The target is an Sm domain-containing protein from Tubulinosematidae.

Target sequence: MPATNIFESFINKEISVKTQDTMYYGKLISIDGYLNCILENSTIVFNNNELKEDVLFIKGASIDHISIK

Starting nanobody, numbered sequentially along the chain: EVQLVESGGGLVQPGGSLRLSCAASGGTSNILTMGWFRQAPGKEREFVAAINLEGGPTAYADSVKGRFTISADNSKNTAYLQMNSLKPEDTAVYYCAKDDKYGRTDWGQGTLVTVSS

Co-folded model of the target and the binder:
Amino acid sequence: MPATNIFESFINKEISVKTQDTMYYGKLISIDGYLNCILENSTIVFNNNELKEDVLFIKGASIDHISIK
Amino acid sequence: EVQLVESGGGLVQPGGSLRLSCAASGGTSNILTMGWFRQAPGKEREFVAAINLEGGPTAYADSVKGRFTISADNSKNTAYLQMNSLKPEDTAVYYCAKDDKYGRTDWGQGTLVTVSS
């Protein structure tokens, strides 16, 4: 995957991702310049429900914003 | 090849606002992402915000989320950082950066922001 140099130092850090209806929390494993990202050990929060996933792909085009610790 | 010029830095009181601009020139057609980093004296440079120029998704450091807003004007090849509710902890040299589609990163020379009473 082509790396985005802007985000290289945040690999393996905890992030949150906001889409239209959903918040995602997890460890950032990879991200590209389109903000396509892969999270590990993720929590998905949707309509007061909470789900866990070991590995999660989030399409950058669906993202409103990312928050990086 | 690509030149990045920051502007808008200065001295501001706590609670104040500043708007930084980063104008890109040269071979700008391959720019994919523009962003802002900052470096306070004696500290490592840290990520502040970034924006994807093709779809517009943004990323923020938690420490600035809700206070800073990144935006872009592709017709001017310019990214902006609106900084509101500034705190003394925001004092730093702010650097603009860009990534292109080939993985190349270029940096500006920085603009100083001082938040002090």

Every structure and outcome described here is a computational prediction, not a laboratory measurement.

## Design 1

The first design mutates nanobody Leu32 to Trp, Met34 to Gly, Glu54 to Asn and Asp99 to Gly. In CDR1, Leu32 rests against target Gly33 and Tyr34, and Met34 grazes target Ile6. Glu54 in CDR2 brushes target Tyr34. Asp99 in CDR3 contacts target Thr4 and Ile6 and hydrogen-bonds to the target backbone at Asn5 and Ile6.

Computed binding goes down sharply, so the starting nanobody remains the incumbent, the best design so far. No reliable binding mode emerges. Losing the Asp99 hydrogen bonds is a plausible cause, although any of the mutations could contribute.

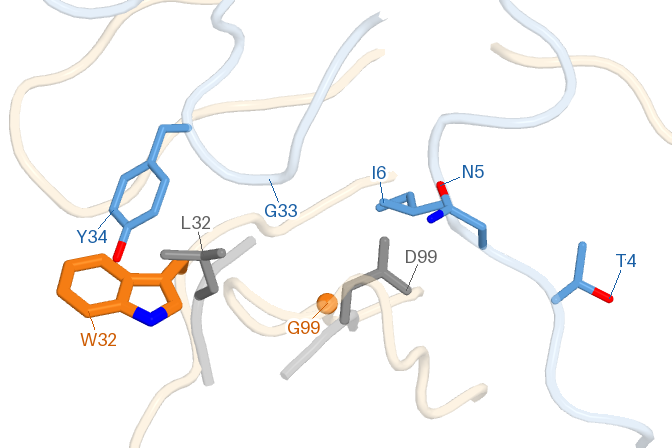
Asp99 to Gly and Leu32 to Trp, with old side chains gray, new ones orange, and target Thr4, Asn5, Ile6, Gly33 and Tyr34 blue. Only one of the repeated predictions is pictured each time, with dashes for its possible hydrogen bonds; the text counts only contacts that most of the models share.

## Design 2

The mutations are Leu32 to Arg, Ala50 to Thr, Asn52 to Lys and Thr105 to Ile. Leu32 lies against target Gly33 and Tyr34. In CDR2, Ala50 touches target Phe7 and Asn52 hydrogen-bonds to the backbone of target Gly33, while Thr105 in CDR3 bonds to target Asn5.

The design scores far below the incumbent and cannot be placed on the target with confidence. Long, positively charged side chains may fit poorly around target Gly33.

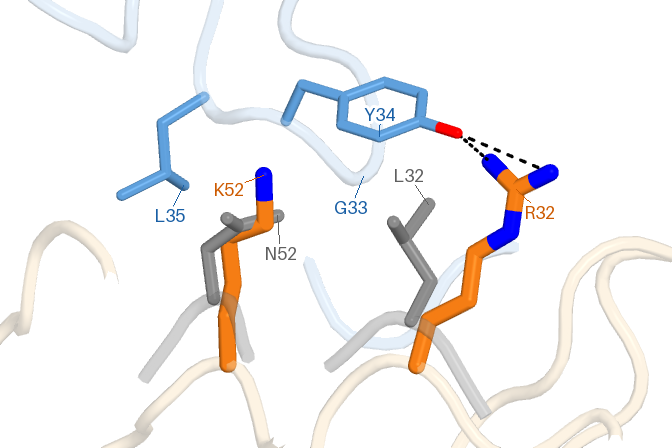
Asn52 to Lys and Leu32 to Arg, beside target Gly33, Tyr34 and Leu35.

## Design 3

A single mutation, Gly103 to Ile, adds a side chain where CDR3 only skims target Ala3 and Asn5.

Computed binding is essentially unchanged, and glycine stays. Ile103 reaches target Thr4, but nanobody Asp99 loses its own contact there and its hydrogen bond to the backbone of target Asn5. The gain and the losses may cancel.

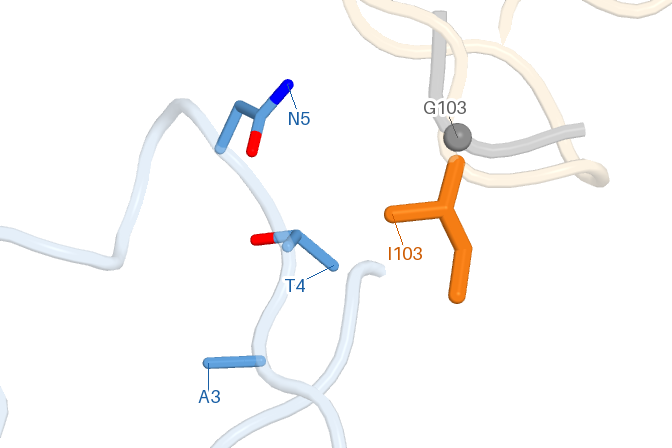
Gly103 to Ile, with target Ala3, Thr4 and Asn5.

## Design 4

Leu32 to Val shortens the side chain facing target Gly33 and Tyr34. Asp99 to Ser replaces the carboxylate that bonds to the backbone of target Asn5 and Ile6.

The pair is predicted to weaken binding greatly and is discarded. With no dependable structure, the explanation is tentative: a short, neutral hydroxyl may be a poor substitute for the carboxylate, and valine may not reach as leucine does.

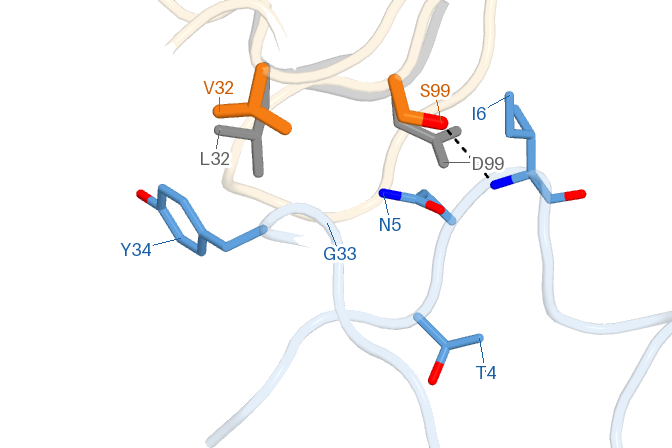
Asp99 to Ser and Leu32 to Val, near target Asn5, Ile6, Gly33 and Tyr34.

## Design 5

This design combines Thr33 to Met with Asp99 to Met. Nanobody Thr33, in CDR1, sits against target Ile6 and Phe7 and hydrogen-bonds to the backbone of target Gly33. Asp99 holds the target backbone at Asn5 and Ile6.

Computed binding drops steeply, and the incumbent stands. The arrangement of the complex becomes uncertain. Methionine cannot reproduce either residue's polar interactions, and it may be too long for position 33.

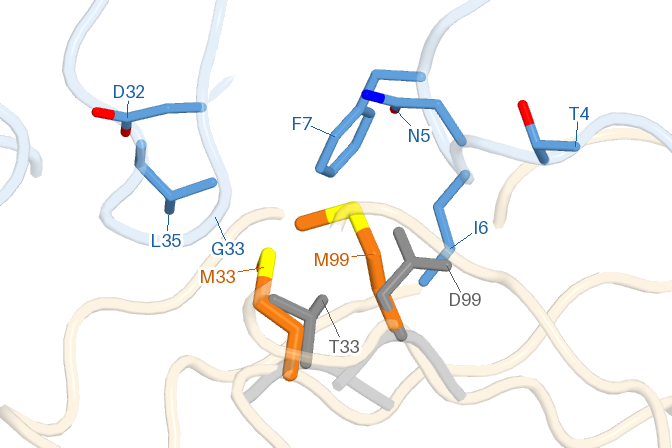
Asp99 to Met and Thr33 to Met, near target Asn5, Ile6, Phe7 and Gly33.

## Design 6

Ala97 to Ile enlarges a residue at the base of CDR3 that contacts target Ile6.

The mutation is predicted to strengthen binding, and this design becomes the incumbent. Ile97 has the same partner as the alanine, so the benefit probably comes from fuller burial of target Ile6 by a larger aliphatic side chain.

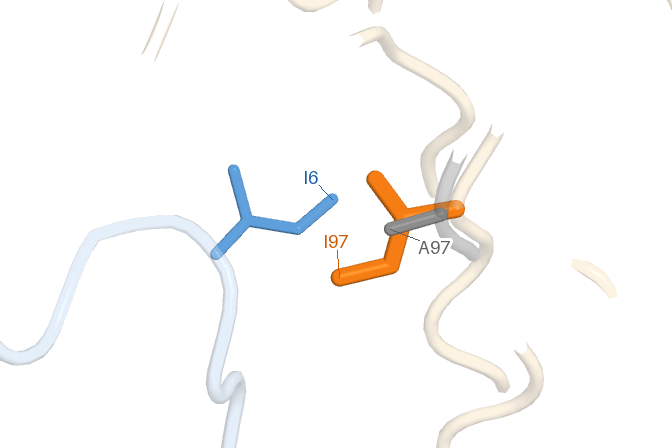
Ala97 to Ile, with target Ile6.

## Design 7

Thr33 to Val and Asp99 to Glu are made together. In the incumbent, Thr33 touches target Ile6 and bonds to the backbone of target Gly33. Asp99 lies along target Thr4, Asn5 and Ile6, hydrogen-bonding to each.

Computed binding goes up, and both mutations are carried forward. Val33 gives up the hydrogen bond but nestles against target Ile6 and Gly33. Glu99 keeps the backbone bonds to target Asn5 and Ile6, though not the bond to Thr4. Elsewhere, nanobody Tyr60 meets target His65, and nanobody Thr105 loses its bond to target Asn5. Valine may suit the nonpolar surroundings, or the longer acid may reach the backbone more comfortably.

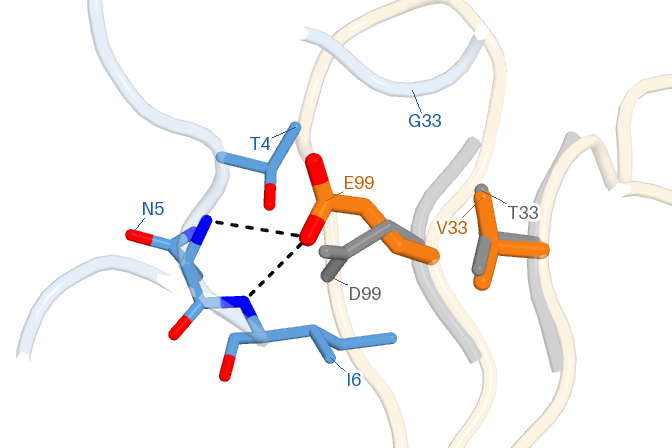
Asp99 to Glu and Thr33 to Val, with target Thr4, Asn5, Ile6 and Gly33.

## Design 8

Asn52 to Ser shortens the CDR2 residue that hydrogen-bonds to the backbone of target Gly33.

The design scores about level with the incumbent and is not adopted. Ser52 bonds to the same backbone, and nanobody Glu54 settles against target Tyr34. Either small polar side chain appears adequate here.

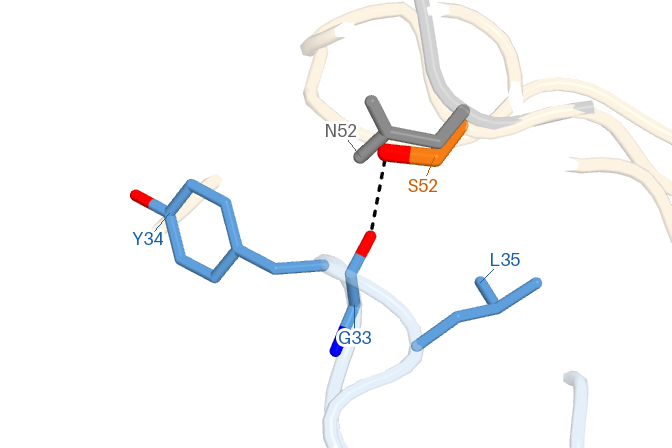
Asn52 to Ser, beside target Gly33, Tyr34 and Leu35.

## Design 9

Glu54 to Tyr alters a residue at the fringe of target Tyr34. Glu99 to Gln neutralizes the side chain bonded to the backbone of target Asn5 and Ile6.

Together they are predicted to destabilize the complex severely, and neither is kept. No trustworthy interface is obtained. Glutamine nearly matches glutamate in shape, which suggests that the charge matters, as it would if the carboxylate accepts hydrogen bonds from backbone NH groups. The bulky Tyr54 could also be responsible.

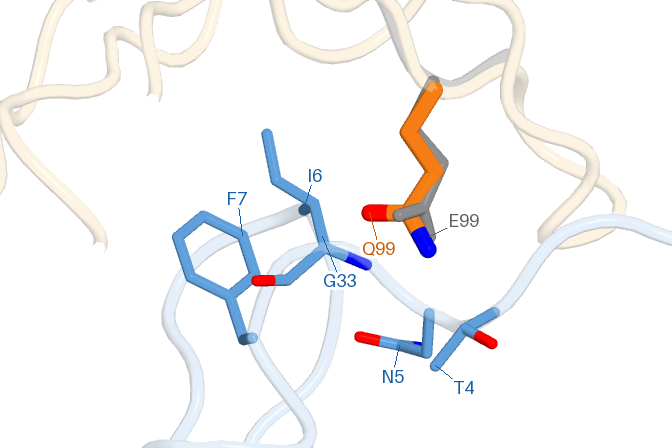
Glu99 to Gln, near target Thr4, Asn5 and Ile6.

## Design 10

Pro57 to Val changes a CDR2 residue resting on target Leu35 and Ile63.

Computed binding goes down, so proline is retained. Val57 touches the same residues, and nanobody Glu99 gains a hydrogen bond to target Thr4. However, nanobody Thr58 loses its backbone pairing with target Asp64, and framework Phe47 parts from target Ile6. The proline ring probably holds the neighboring backbone in a shape suited to pairing with the target strand.

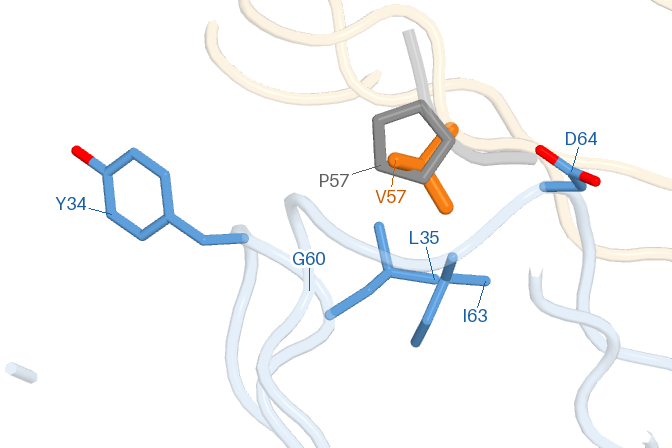
Pro57 to Val, near target Leu35, Ile63 and Asp64.

## Design 11

The mutations are Val33 to Ile, Ile97 to Phe, Lys98 to Arg and Gly103 to Ser. Val33 contacts target Ile6 and Gly33, Ile97 also meets target Ile6, and Lys98 only grazes it. The Gly103 backbone hydrogen-bonds to target Asn5.

This design scores far below the incumbent and is set aside. Ile33 shifts to target Phe7, Arg98 has no persistent partner, and Ser103 merely brushes target Thr4 and Asn5. Phe97 stays on target Ile6, which gains nanobody Trp107 as a neighbor but loses Phe47. Since every mutation adds bulk, crowding around target Ile6 is a reasonable inference.

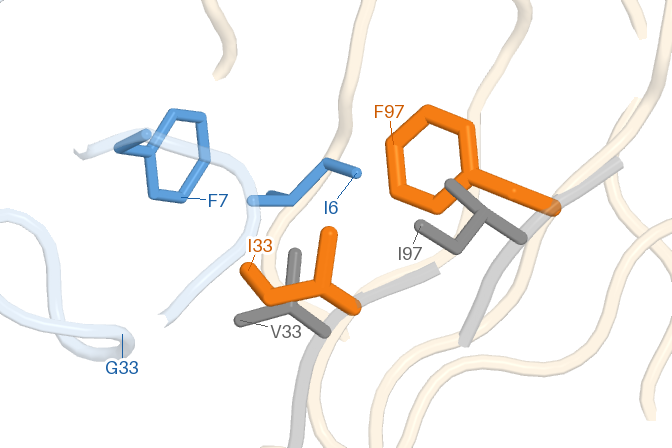
Val33 to Ile and Ile97 to Phe, with target Ile6, Phe7 and Gly33.

## Design 12

Pro57 to Phe, Thr58 to Gln and Ala59 to Lys in CDR2 accompany Lys98 to Met. Pro57 lies on target Leu35 and Ile63, Thr58 pairs with the backbone of target Asp64 and Ile66, and Ala59 touches target Phe7. Lys98 has marginal contact with target Ile6.

The set is predicted to weaken binding drastically, leaving the incumbent in place. The nanobody finds no well-defined position. Large side chains at 57 and 59 may hold the backbones too far apart to pair.

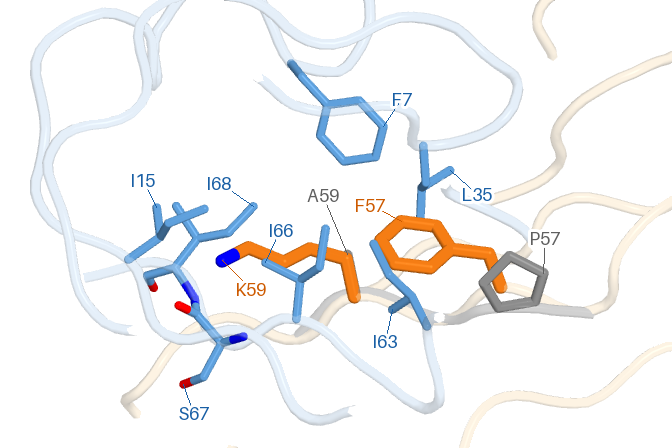
Pro57 to Phe and Ala59 to Lys, superimposed on the incumbent's pose, near target Phe7, Leu35, Ile63 and Ile66.

## Design 13

This design carries Val33 to His, Pro57 to Val, Glu99 to Tyr and Gly103 to Gln. Val33 adjoins target Ile6 and Gly33, and Pro57 adjoins target Leu35 and Ile63. Glu99 bonds to target Asn5 and Ile6, and the Gly103 backbone to target Asn5.

Computed binding falls a long way, and nothing is kept. The predicted complex is too uncertain to interpret. Val57 is already unfavorable alone, and removing the carboxylate at 99 probably compounds the loss.

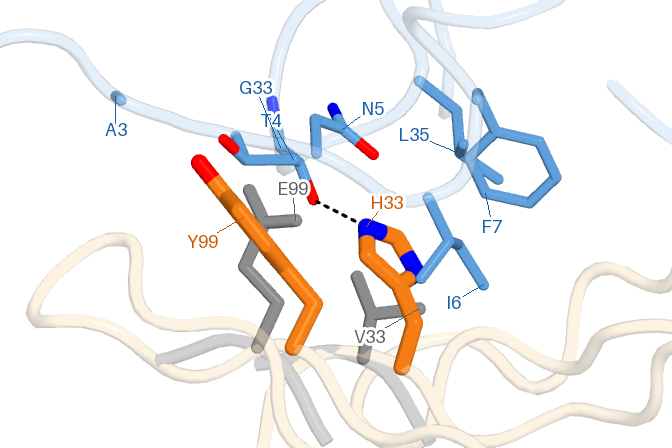
Glu99 to Tyr and Val33 to His, near target Asn5, Ile6, Phe7 and Gly33.

## Design 14

Ile97 to Ala restores the starting residue at a position in contact with target Ile6.

The reversion is predicted to destabilize the complex, and isoleucine remains. Ala97 scarcely reaches target Ile6, and nanobody Phe47 loses contact with it too. This agrees with Design 6: the larger aliphatic side chain appears to complete the enclosure of that residue.

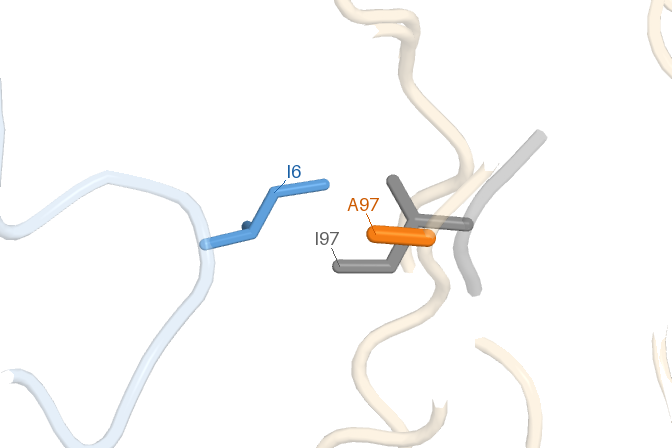
Ile97 to Ala, with target Ile6.

## Design 15

The mutations are Asn52 to Ser, Thr58 to Met, Lys98 to Val and Lys101 to Arg. Asn52 bonds to the backbone of target Gly33, and Thr58 pairs with target Asp64 and Ile66. In CDR3, Lys98 and Lys101 lightly touch target Ile6 and Tyr34, respectively.

The design scores above the incumbent and replaces it. Arg101 hydrogen-bonds to target Tyr34, while Ser52 keeps the bond to target Gly33 and joins nanobody Glu54 against the same tyrosine. Met58 preserves the backbone pairing and leans on target Asp64. Val98 remains peripheral, and framework Lys65 no longer rests on target His65. Closer engagement of target Tyr34 is a likely benefit. Because Ser52 alone is neutral in Design 8, the gain probably needs at least one of the other mutations.

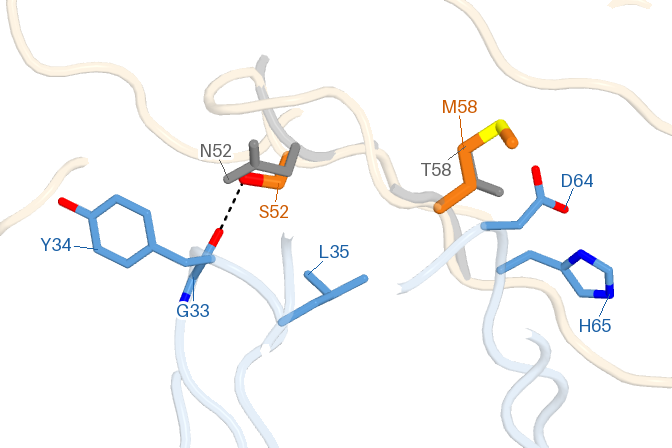
Thr58 to Met and Asn52 to Ser, near target Gly33, Tyr34, Asp64 and His65.

## Design 16

Asn30 to Asp introduces a negative charge at a CDR1 position that has no lasting contact with the target.

Computed binding holds steady, and the incumbent is unchanged. Asp30 is likewise clear of the interface, which presumably explains the indifference.

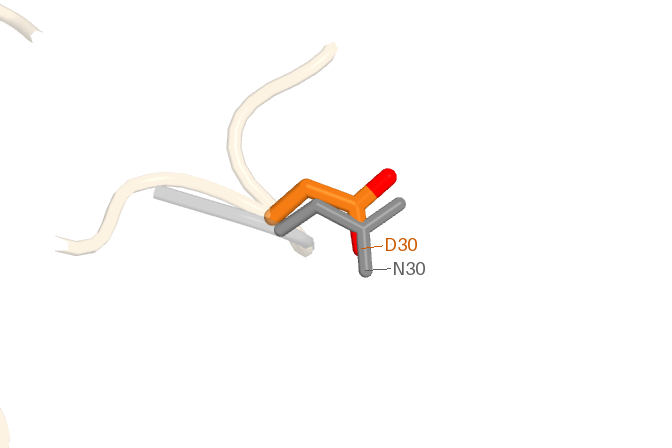
Asn30 to Asp, with no target residue near enough to draw.

## Design 17

Leu32 to Tyr and Ala50 to Val both add bulk. Leu32 rests on target Gly33 and Tyr34, and Ala50 on target Phe7.

The pair is predicted to weaken binding substantially and is dropped. Tyr32 retains only target Gly33, whereas Val50 reaches target Ile6, Phe7 and Phe10. Meanwhile, nanobody Val33 leaves target Gly33, framework Phe37 leaves target Ile6, and nanobody Met58 loses its backbone bond to target Asp64. One or both larger residues may wedge the surfaces apart, so that local contacts grow at the expense of the overall fit.

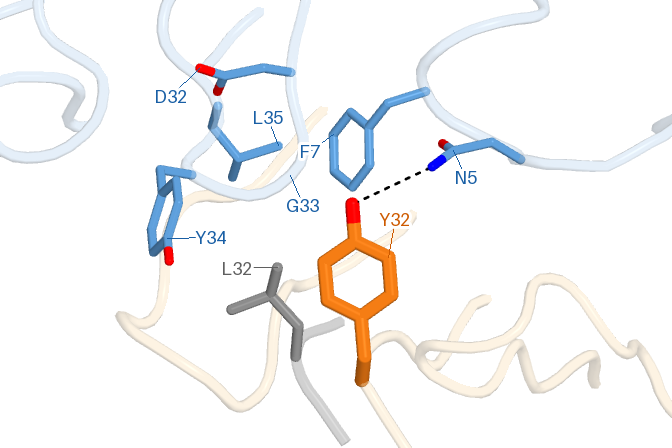
Leu32 to Tyr, near target Asp32, Gly33 and Tyr34.

## Design 18

Met58 to Thr and Glu99 to Asp both restore starting residues. Met58 pairs with the backbone of target Asp64 and Ile66, and Glu99 lies along target Thr4, Asn5 and Ile6.

Computed binding goes down markedly, so Met58 and Glu99 stay. Thr58 still bonds to the backbone of target Asp64, but no longer through its own backbone. Asp99 keeps the glutamate's contacts and adds a hydrogen bond to target Thr4. Nanobody Lys65 takes over from Asp62 in bonding to target Ser67. These modest changes do not explain so large a loss, and neither reversion can be singled out.

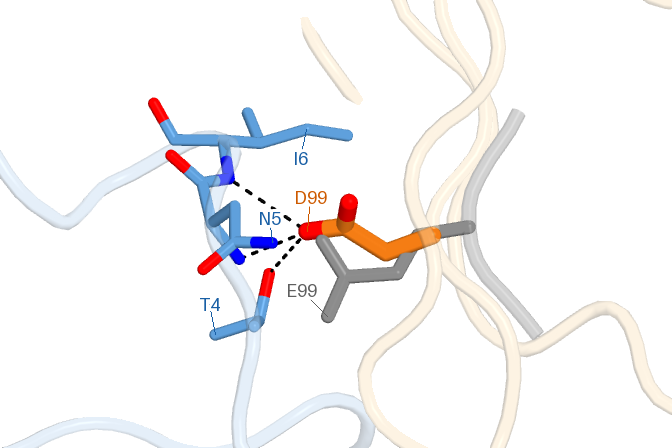
Glu99 to Asp, with target Thr4, Asn5 and Ile6.

## Design 19

Val33 to Pro is paired with Ala59 to Gly. Val33 now contacts target Ile6, Phe7 and Gly33, and the Ala59 methyl group meets target Phe7.

The design scores far below the incumbent and yields no credible bound structure. Proline may distort the CDR1 backbone, while glycine removes a nonpolar contact and may loosen the segment that pairs with the target.

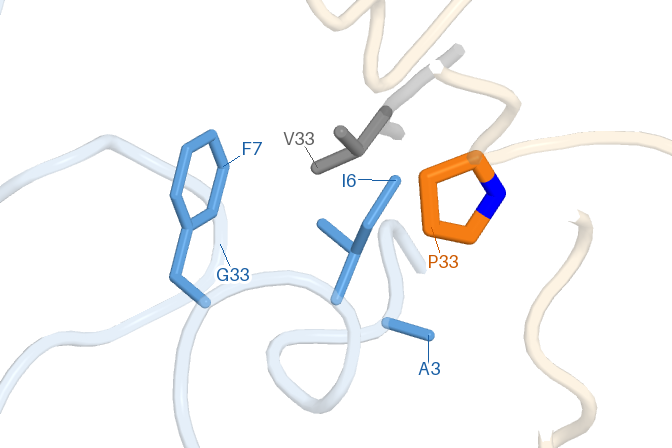
Val33 to Pro, with target Ala3, Ile6, Phe7 and Gly33.

## What the predictions favor

The best design overall is Design 15, which is predicted to bind far more strongly than the starting nanobody. It carries Thr33 to Val, Asn52 to Ser, Thr58 to Met, Ala97 to Ile, Lys98 to Val, Asp99 to Glu and Lys101 to Arg.

Final sequence: EVQLVESGGGLVQPGGSLRLSCAASGGTSNILVMGWFRQAPGKEREFVAAISLEGGPMAYADSVKGRFTISADNSKNTAYLQMNSLKPEDTAVYYCIVEDRYGRTDWGQGTLVTVSS

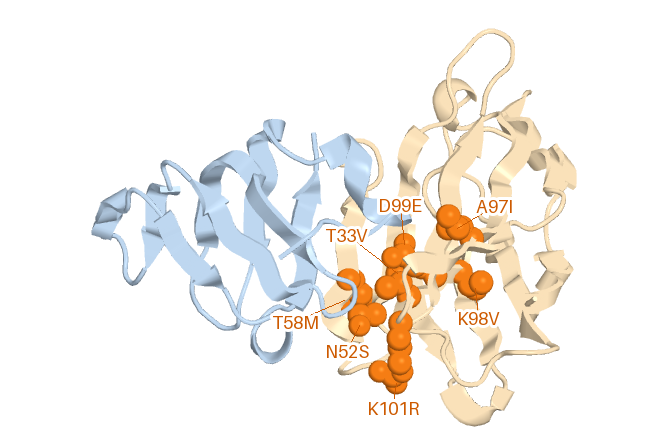
The final complex, with the target pale blue, the nanobody pale orange and side chains that differ from the start as orange spheres.

The predictions favor a closely fitted nonpolar surface around target Ile6, Phe7 and Phe10, supplied by nanobody Val33, Phe37, Phe47, Ala50, Ala59 and Ile97. Isoleucine at 97 is the only improvement isolated by single mutations. Alongside this surface, nanobody Met58, Tyr60 and Asp62 pair backbone to backbone with the target strand from Asp64 to Ile68, apparently helped by Pro57.

They also favor an acid at nanobody position 99, probably glutamate, to engage the backbone of target Asn5 and Ile6. Every design without that acid loses a defined binding mode, although each also carries other mutations. Around target Gly33 and Tyr34, the preferred nanobody combination is leucine at 32, a small hydrogen-bonding residue at 52 and arginine at 101.

The changes to avoid in the nanobody are neutralizing position 99, replacing Pro57 and shrinking Ile97. Added bulk at 32, 33, 50 or 59 and an aromatic ring at 97 also appear unfavorable, on the weaker evidence of combined mutations. Extra contacts alone do not ensure better predicted binding, and the favored side chains are those that fill the available space while leaving the backbone pairing intact.